# Tuning an antibody against a bacterial 2Fe-2S ferredoxin-type protein

The starting design is an antibody Fv, a pair of heavy and light variable domains, and the model cannot say reliably how it sits on its target, a bacterial 2Fe-2S ferredoxin-type domain-containing protein. Every structure here is computed, and every outcome is a prediction drawn from those structures.

Target sequence: MAAELEAFQVTFLLPSGEQPTIPIGREEHIWDAASAAGIKLPAMCHQGYCLTCSARLVDGGEVDQTDSLVYYPEDRDAGFVLPCTGKPRSDLRLRTHQAKQMREFRKGRKLIAPYSWSEE

Starting design: VH: EVQLVQSGAEVKKPGSSVKVSCKASGGDFRYDIVSWVRQAPGQGLEWMGGIIIFAGKANYAQKFQGRVTITADESTSTAYMELSSLRSEDTAVYYCARSSIYTAFGAYQSWGQGTLVTVSS VL: NFMLTQPHSVSESPGKTVTISCTRSSGEISSNFVYWYQQRPGSAPTTVIYRDDKRPSGVPDRFSGSIDSSSNSASLTISGLKTEDEADYYCQSQGPRRPELVFGGGTKLTVL

The two are predicted to dock like this:
């Protein structure tokens, strides 16, 4: 049981225009919780390096990205989130399907923009 | 094409450690992901862990957490897998396998030739 | 973690078609890409299908991959079987739990 039952309301701004909201626990990975609720999000590595799952915060918020293999402070400052390894630390509104945007952002700052199969 | 060449076969006693090397040629090693997969005699493939070279970050299967260490040396384009506290059931062929963070292919585009590690008294 | 279940063995005559299944025990098969590897005796594996249904350069078009969501499985289909196709075949997917990869148990294909 649990001390870890704290949950946050997470809204996904999907390309379709739909904006589903689900509760996601403090220790849950955002992508996994979305998948369990039937929300289809992109992913490939599930290890926080390939950028396929990339999303972007709309209204601020806090996400714990310490499980991510490649995540820079610049990414956090720009509001990028990798839902496959991210855990919520506040209520969130996430614009999904941001792989191209995050890759372009990293390239513009001379950060390594890891592989994304959808962009090759 | 990219090739992966592994170190030679080893015979080890129970309780010891083994360190297998995997030297890459071709491509850009910095942008490789090197995985280690083993195969016990007559058995299937089992993922042990992998390393993203430029990040220097290794990840391990839960079964091997605490016994396996995966490292890399960019200057020699070589990845390493060390398995400690060896038991007879660790007798297997150990493969390294390569993928790249920039390619269209999935997990493994190239495999090393395999390294037989035999654990016996 | 989930398991990927394959038949232990399949056999078929040269020129015929064989299908090898790969069934996921929990979660949806479509949640992660499926890869297929061929391993001939004494050799390292090689990739024959990546990202569900794509062939690497050099793999004959008689190898095809597919996904069936209703049975929660992936399939490798080999048409026009040749004796050189005799090998062990493994499916592989990325698990929902970071960072693990999951292999099927393998299928020995015999070409009679």
């Amino acid at each position: 049981m649990a001390a870890e039952l704290e949950a946050f309301q997470v809204t996904f701004l999907l390309p379709s225009g739909e904006q589903p909201t689900i509760p996601i626990g403090r220790e849950e990975h955002i992508w996994d919780a979305a998948s369990a609720a039937g929300i289809k999000l992109p992913a490939m590595c599930h290890q926080g390096y390939c950028l396929t799952c990339s999303a972007r915060l709309v209204d601020g918020g806090e996400v714990d990205q310490t499980d991510s293999l490649v995540y820079y402070p610049e990414d956090r400052d720009a509001g990028f989130v990798l839902p496959c390894t991210g855990k919520p630390r506040s209520d969130l509104r996430l614009r999904t399907h941001q792989a191209k945007q995050m890759r372009e952002f990293r390239k513009g700052r001379k950060l390594i923009a890891p592989y994304s199969w959808s962009e090759e | 094409e990219v090739q992966l060449v592994q170190s030679g076969a080893e015979v080890k006693k129970p309780g010891s450690s083994v360190k297998v090397s995997c030297k890459a040629s071709g491509g850009d090693f910095r942008y490789d992901i090197v995985s280690w997969v083993r195969q016990a005699p007559g058995q299937g493939l089992e993922w042990m862990g992998g390393i993203i070279i430029f990040a220097g970050k290794a990840n391990y299967a839960q079964k091997f957490q605490g016994r396996v260490t995966i490292t890399a040396d960019e200057s020699t384009s070589t990845a390493y897998m060390e398995l400690s506290s060896l038991r007879s059931e660790d007798t297997a062929v150990y493969y390294c396998a390569r993928s790249s963070i920039y390619t269209a292919f999935g997990a493994y585009q190239s495999w090393g030739q395999g390294t037989l590690v035999t654990v016996s008294s | 973690n989930f398991m990927l279940t394959q038949p232990h063995s399949v056999s078929e005559s040269p020129g015929k078609t064989v299908t090898i299944s790969c069934t996921r025990s929990s979660g949806e098969i479509s949640s992660n890409f499926v890869y297929w590897y061929q391993q001939r005796p004494g050799s390292a594996p090689t990739t024959v299908i990546y990202r569900d249904d794509k062939r690497p350069s050099g793999v004959p078009d008689r190898f095809s991959g597919s996904i069936d969501s209703s049975s929660n499985s992936a399939s490798l289909t080999i048409s026009g079987l040749k004796t050189e196709d005799e090998a062990d075949y493994y499916c592989q997917s990325q698990g929902p739990r970071r960072p693990e990869l999951v292999f099927g148990g393998g299928t020995k294909l015999t070409v009679l």

Binder residues carry H: for the heavy chain or L: for the light chain, while target residues have no prefix. Numbering runs sequentially along each chain. Each round tests swaps against the parent sequence, the best design so far, which changes only when a variant beats it.

Round 1. What does H:I33L + L:G95D do? These sites lie in the binding loops CDR-H1 and CDR-L3, with no known target partners.
Result: The variant is less likely to bind, by the model. It also lacks a reliable placement, so contacts cannot explain why.

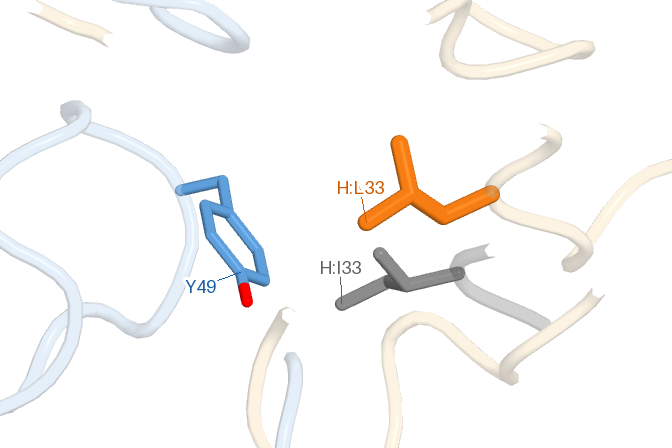
H:I33L near target Y49, with the old side chain gray, the new one orange and target residues blue. Throughout, dashed lines are the polar contacts of just the one model drawn; only those that persist from model to model count as bonds in the text.

Round 2. How does H:F54P + L:R51V fare? It replaces an aromatic ring in CDR-H2 and a positive charge in CDR-L2, whose contacts are likewise unknown.
Result: The predicted effect is negative. Docking remains uncertain, leaving no structural explanation.

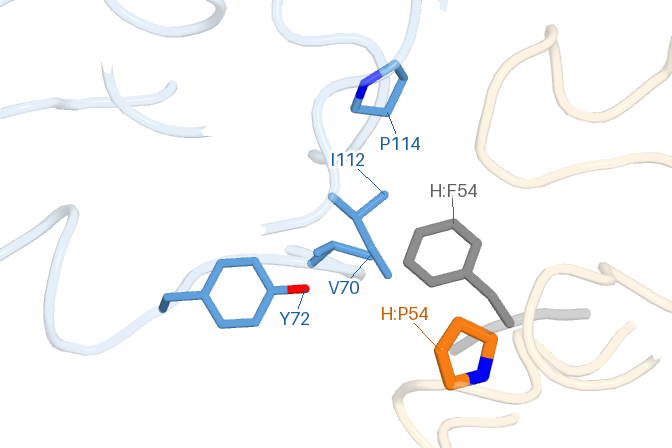
H:F54P with target V70, Y72, I112 and P114.

Round 3. What happens with H:Y102M + H:G106N? Both sit in CDR-H3, with no contacts assignable in the parent.
Result: This pair comes out ahead in the prediction and joins the parent sequence. The antibody now has a defined pose: H:M102 grazes the target loop from I112 to Y115, and H:N106 rests against M44. Flexible methionine may fit more easily than tyrosine, and replacing glycine may steady CDR-H3, but their contributions cannot be separated.

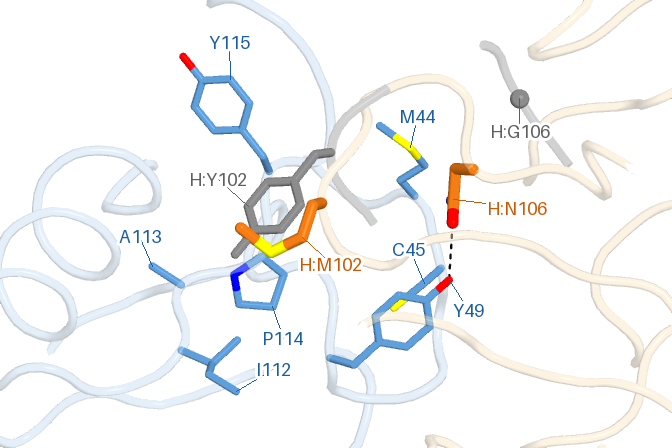
H:Y102M + H:G106N with target M44, C45, Y49 and I112 through Y115.

Round 4. What about L:R98Q + L:L101Y, in CDR-L3? L:R98 forms a salt bridge with D32, hydrogen-bonds to H46 and the C84 backbone, and lies against H46 and T85. L:L101 brushes Q47.
Result: The prediction is about level, and the parent stays. Neither new residue holds a contact, but the pose shifts and L:R97 takes over D32 and H46, which may offset the losses.

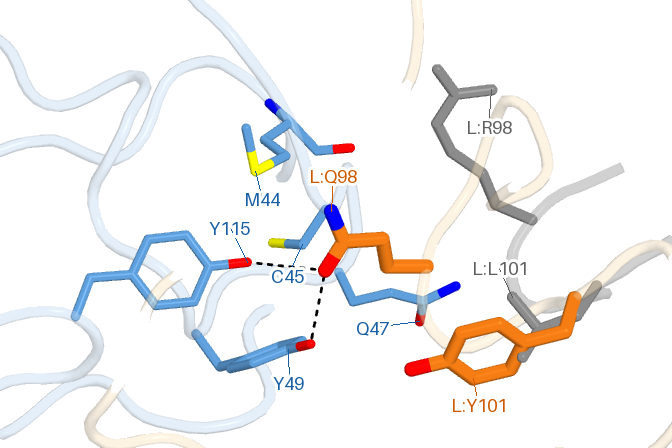
L:R98Q + L:L101Y near target M44, Q47 and Y49, with the old binder overlaid on the new pose.

Round 5. Where does H:F54M + H:K57M lead? In CDR-H2, H:F54 contacts V70 and I112, while H:K57 lies along L69 and hydrogen-bonds to the S68 backbone.
Result: The swaps are predicted to destabilize the complex severely. No dependable pose remains, perhaps because a hydrophobic contact changes just as a hydrogen-bond donor disappears.

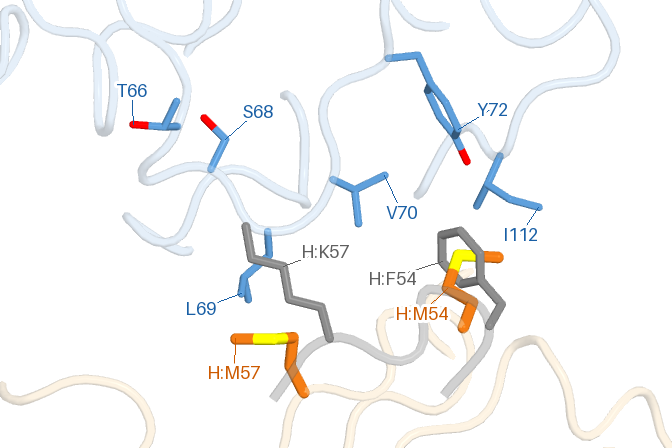
H:F54M + H:K57M with target S68, L69, V70 and I112.

Round 6. How does H:N59D + L:R98G compare? H:N59, in CDR-H2, just reaches L69, and L:R98 holds its network around D32 and H46.
Result: Predicted binding hardly changes, so neither swap is kept. Both new residues skim Q47, and L:G98 also skims Y49. The antibody shifts, and fresh CDR-H1 contacts with I112 through P114 may balance those lost at M44, H46 and L69.

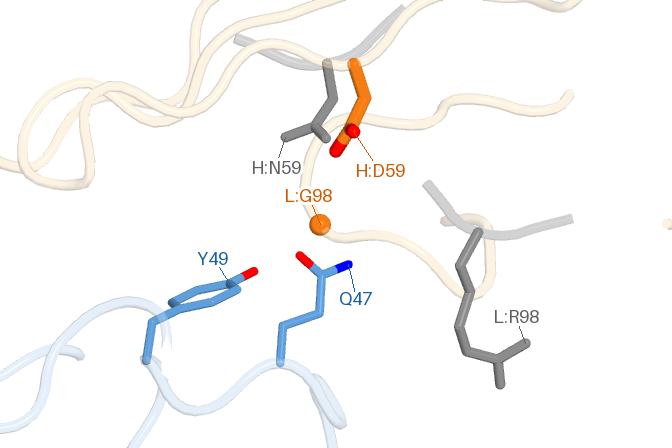
H:N59D + L:R98G near target Q47 and Y49, with the old binder overlaid on the new pose.

Round 7. What follows from H:Y31S + L:F33Y? H:Y31, in CDR-H1, leans on I112, and L:F33, in CDR-L1, on M44.
Result: The variant comes out behind in the prediction. L:Y33 still meets M44, but H:S31 loses I112. The missing heavy-chain ring is the likelier cause, though the added light-chain hydroxyl could contribute.

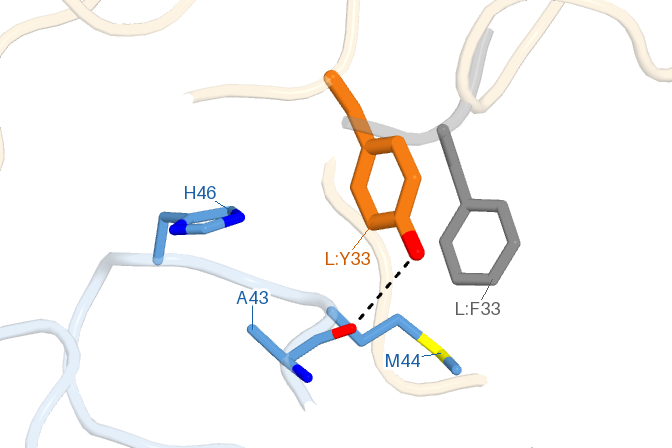
L:F33Y with target A43, M44 and H46.

Round 8. What does H:I33V + L:S31D change? H:I33 sits against Y49, while L:S31, in CDR-L1, lightly touches W31, S35 and H46.
Result: By the model, binding becomes less likely. L:D31 gains packing with W31, a hydrogen bond to S35 and a salt bridge to K40, but the shorter H:V33 scarcely reaches Y49. That loss may outweigh the gains.

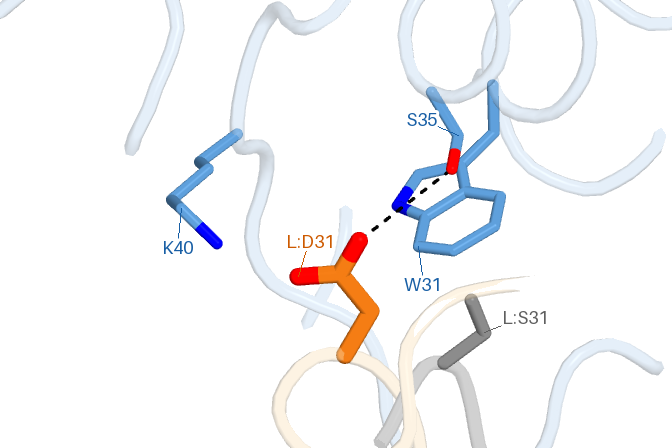
L:S31D with target W31, S35 and K40.

Round 9. How does L:N32K + L:Q94N play out? L:N32, in CDR-L1, hydrogen-bonds to H46, and L:Q94, in CDR-L3, grazes C45 through Q47.
Result: The predicted effect is strongly positive, and both swaps enter the parent sequence. L:K32 lies against H46, L:N94 hydrogen-bonds to the C45 backbone, and neighbors gain packing with W31, Q47 and L69. Lysine's long hydrocarbon stem and the shorter amide plausibly let the light chain seat more snugly.

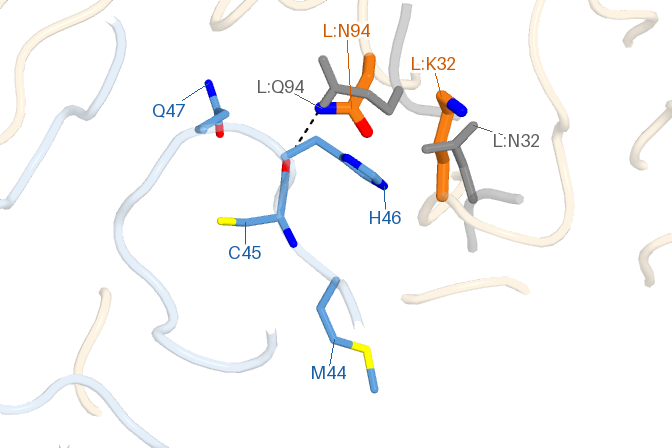
L:N32K + L:Q94N with target M44 through Q47.

Round 10. What comes of H:A104P + L:S31N? H:A104, in CDR-H3, contacts Y115. L:S31 now meets W31 and bonds to H46 through its own backbone.
Result: The model finds little difference, and the parent stands. L:N31 adds a hydrogen bond to S35, but packing with Y115 and W117 is lost, a possible trade-off.

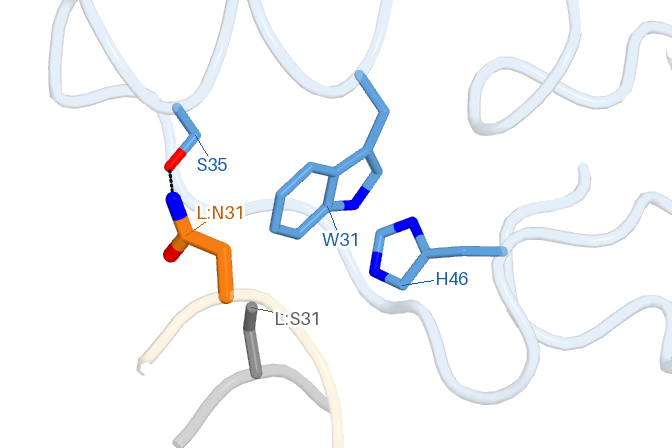
L:S31N with target W31, S35 and H46.

Round 11. What is the effect of H:F54T + L:S31T? H:F54 spans V70 and I112, and L:S31 engages W31 and H46.
Result: The variant is about as likely to bind, by the model, and is set aside. L:T31 preserves serine's contacts, while H:T54 only brushes I112. The ring seems dispensable in this setting.

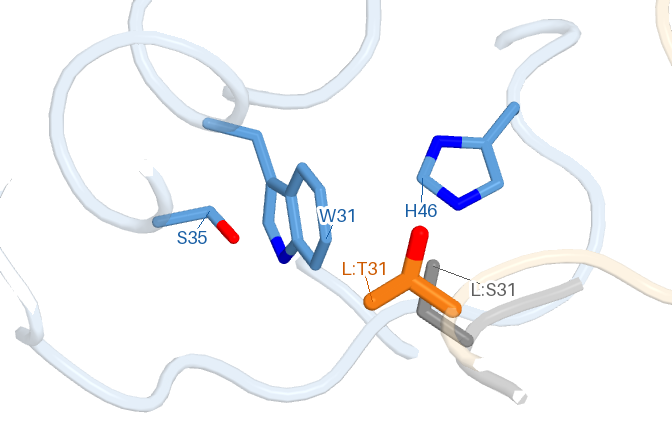
L:S31T with target W31, S35 and H46.

Round 12. How does the complex respond to H:Y31H + L:R98E? H:Y31 rests on I112, while L:R98 pairs with D32 and contacts H29, H46 and T85.
Result: This variant falls far behind in the prediction. Its placement becomes uncertain. Variants with neutral residues at L:98 hold level, so repulsion between glutamate and D32 is a plausible cause, though losing the tyrosine may also matter.

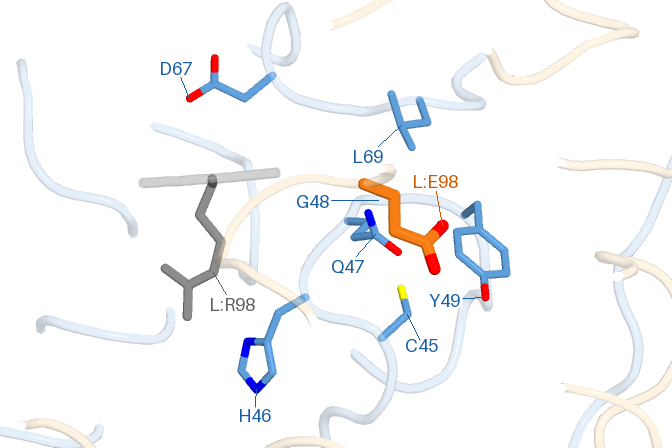
L:R98E near target H46, Q47, D67 and L69, with the variant overlaid on the parent's pose.

Round 13. What about L:R98K + L:P99H? Beside the arginine that pairs with D32, L:P99 touches Q47 and L69 and makes a backbone hydrogen bond to Q47.
Result: The predicted effect is neutral, leaving the parent in place. Several contacts disappear, but L:K98 retains the salt bridge and L:H99 the backbone bond, which may be enough.

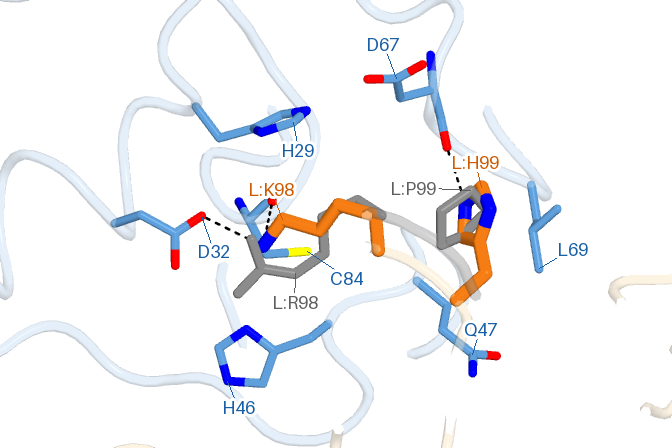
L:R98K + L:P99H with target H29, D32, H46, Q47 and L69.

Round 14. What does H:R30F + L:L101Q do? H:R30, in CDR-H1, skims I112, and L:L101 now presses against Q47.
Result: The prediction is roughly a tie, so the parent remains. Each new residue only grazes the same partner. Small gains and losses elsewhere appear to cancel.

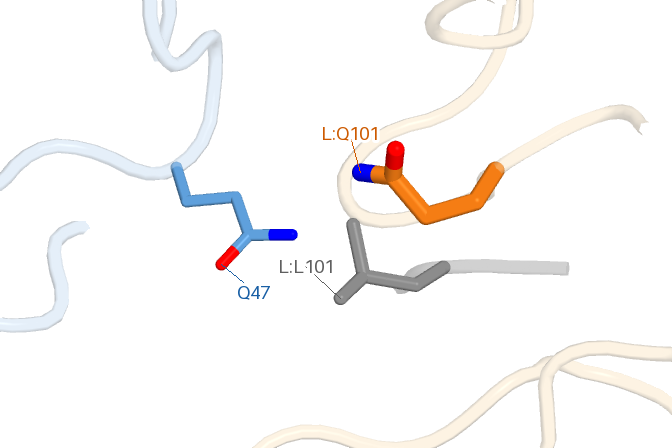
L:L101Q with target Q47.

Round 15. How does H:T103S + L:P96I fare? H:T103, in CDR-H3, lightly touches Y115 and W117, while L:P96, in CDR-L3, has no lasting contact.
Result: The pair is predicted to stabilize the complex and joins the parent sequence. H:S103 merely brushes Y115, as L:I96 does D32. Elsewhere, packing grows at M44 and W31, while two hydrogen bonds and a contact with H29 go. The direct contacts explain little, so the benefit may come from loop rearrangement.

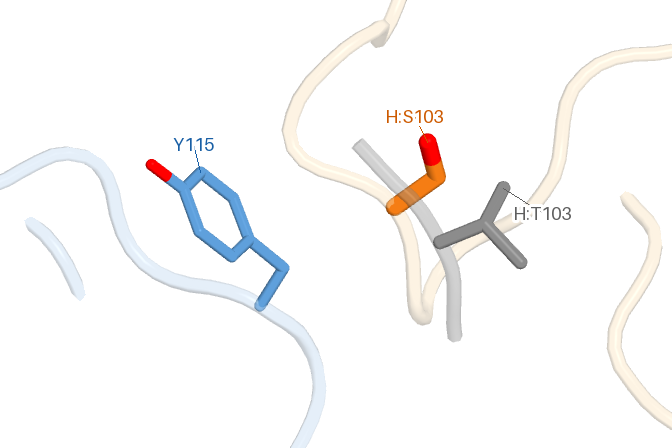
H:T103S with target Y115.

Round 16. Where does L:S31N + L:E100G lead? L:S31 now only skims W31, S35 and H46, and L:E100, in CDR-L3, just reaches Q47.
Result: Binding is much less likely, by the model. L:N31 engages W31 and S35, but L:G100 holds no contact, L:P99 loses its bond to Q47, and L:F33 loses W117. Since L:S31N appears in a level variant in round 10, glycine loosening CDR-L3 is the stronger suspect, although the parents differ.

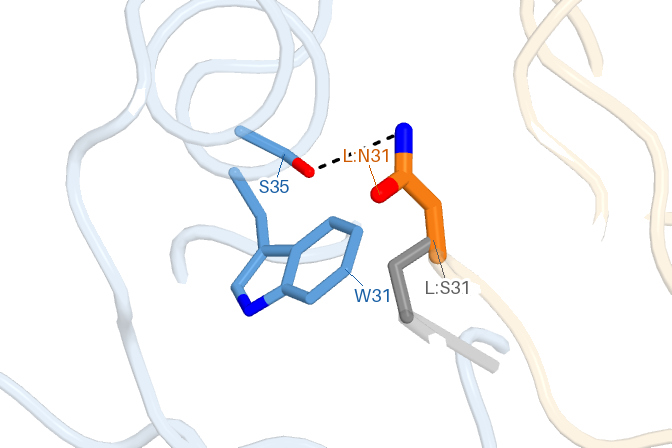
L:S31N with target W31 and S35.

Round 17. What happens with H:S99K + L:F33N? H:S99, in CDR-H3, has no regular target partner, whereas L:F33 lies against M44 and W117.
Result: The predicted effect is sharply negative. L:N33 scarcely meets M44, H:K99 grazes Y49, and H:M102 loses A113. A small amide probably replaces the ring poorly, and lysine may also crowd the base of CDR-H3.

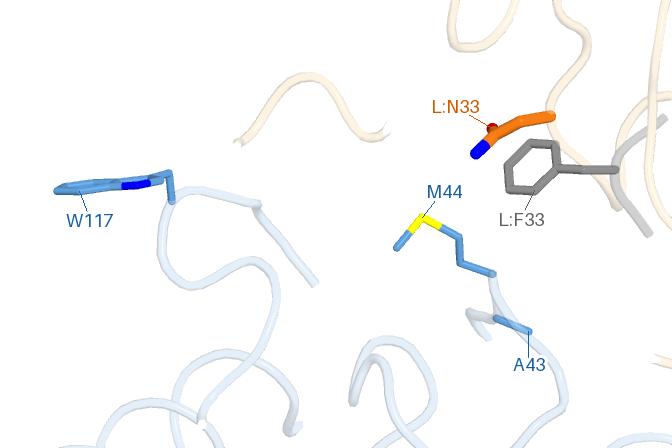
L:F33N with target A43, M44 and W117.

The best design overall comes from round 15 and finishes far ahead of the start in the prediction, with a confidently modeled interface. It carries H:Y102M + H:T103S + H:G106N + L:N32K + L:Q94N + L:P96I.

Final design: VH: EVQLVQSGAEVKKPGSSVKVSCKASGGDFRYDIVSWVRQAPGQGLEWMGGIIIFAGKANYAQKFQGRVTITADESTSTAYMELSSLRSEDTAVYYCARSSIMSAFNAYQSWGQGTLVTVSS VL: NFMLTQPHSVSESPGKTVTISCTRSSGEISSKFVYWYQQRPGSAPTTVIYRDDKRPSGVPDRFSGSIDSSSNSASLTISGLKTEDEADYYCQSNGIRRPELVFGGGTKLTVL

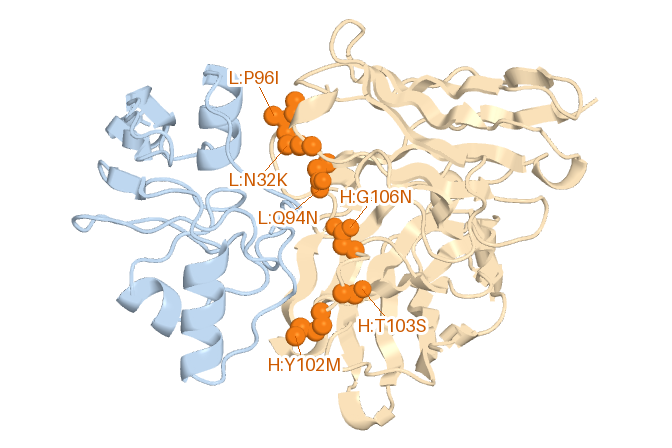
The whole final complex, with the target pale blue, the binder pale orange and side chains that differ from the start as orange spheres.

What does this target want from a binder? Because every swap comes paired, preferences at single positions are inferences. The predictions favor broad hydrophobic coverage of the target's loops: tyrosine at H:31 against I112, isoleucine at H:33 against Y49, and an aromatic ring at L:33 against M44 and W117, supported by L:R51. In CDR-H3, H:I101, H:M102 and H:A104 cover A113 through Y115, with H:I101 also bonding backbone to backbone with Y115, while H:N106 meets M44.

They also favor well-placed polar groups. H:K57 donates hydrogen bonds to the T66 and S68 backbones, beside H:I52 on L69 and V70. Long, positive L:K32 reaches W31, H46 and D32, compact L:N94 sits against H46, and H:N59 and the L:P99 backbone bond to Q47.

The predictions tolerate some variation at H:30, H:54, L:98 and L:101. They argue against an acidic residue at L:98, glycine at L:100, lysine at H:99, smaller side chains at H:31, H:33 or L:33, and replacing both H:F54 and H:K57 with methionine.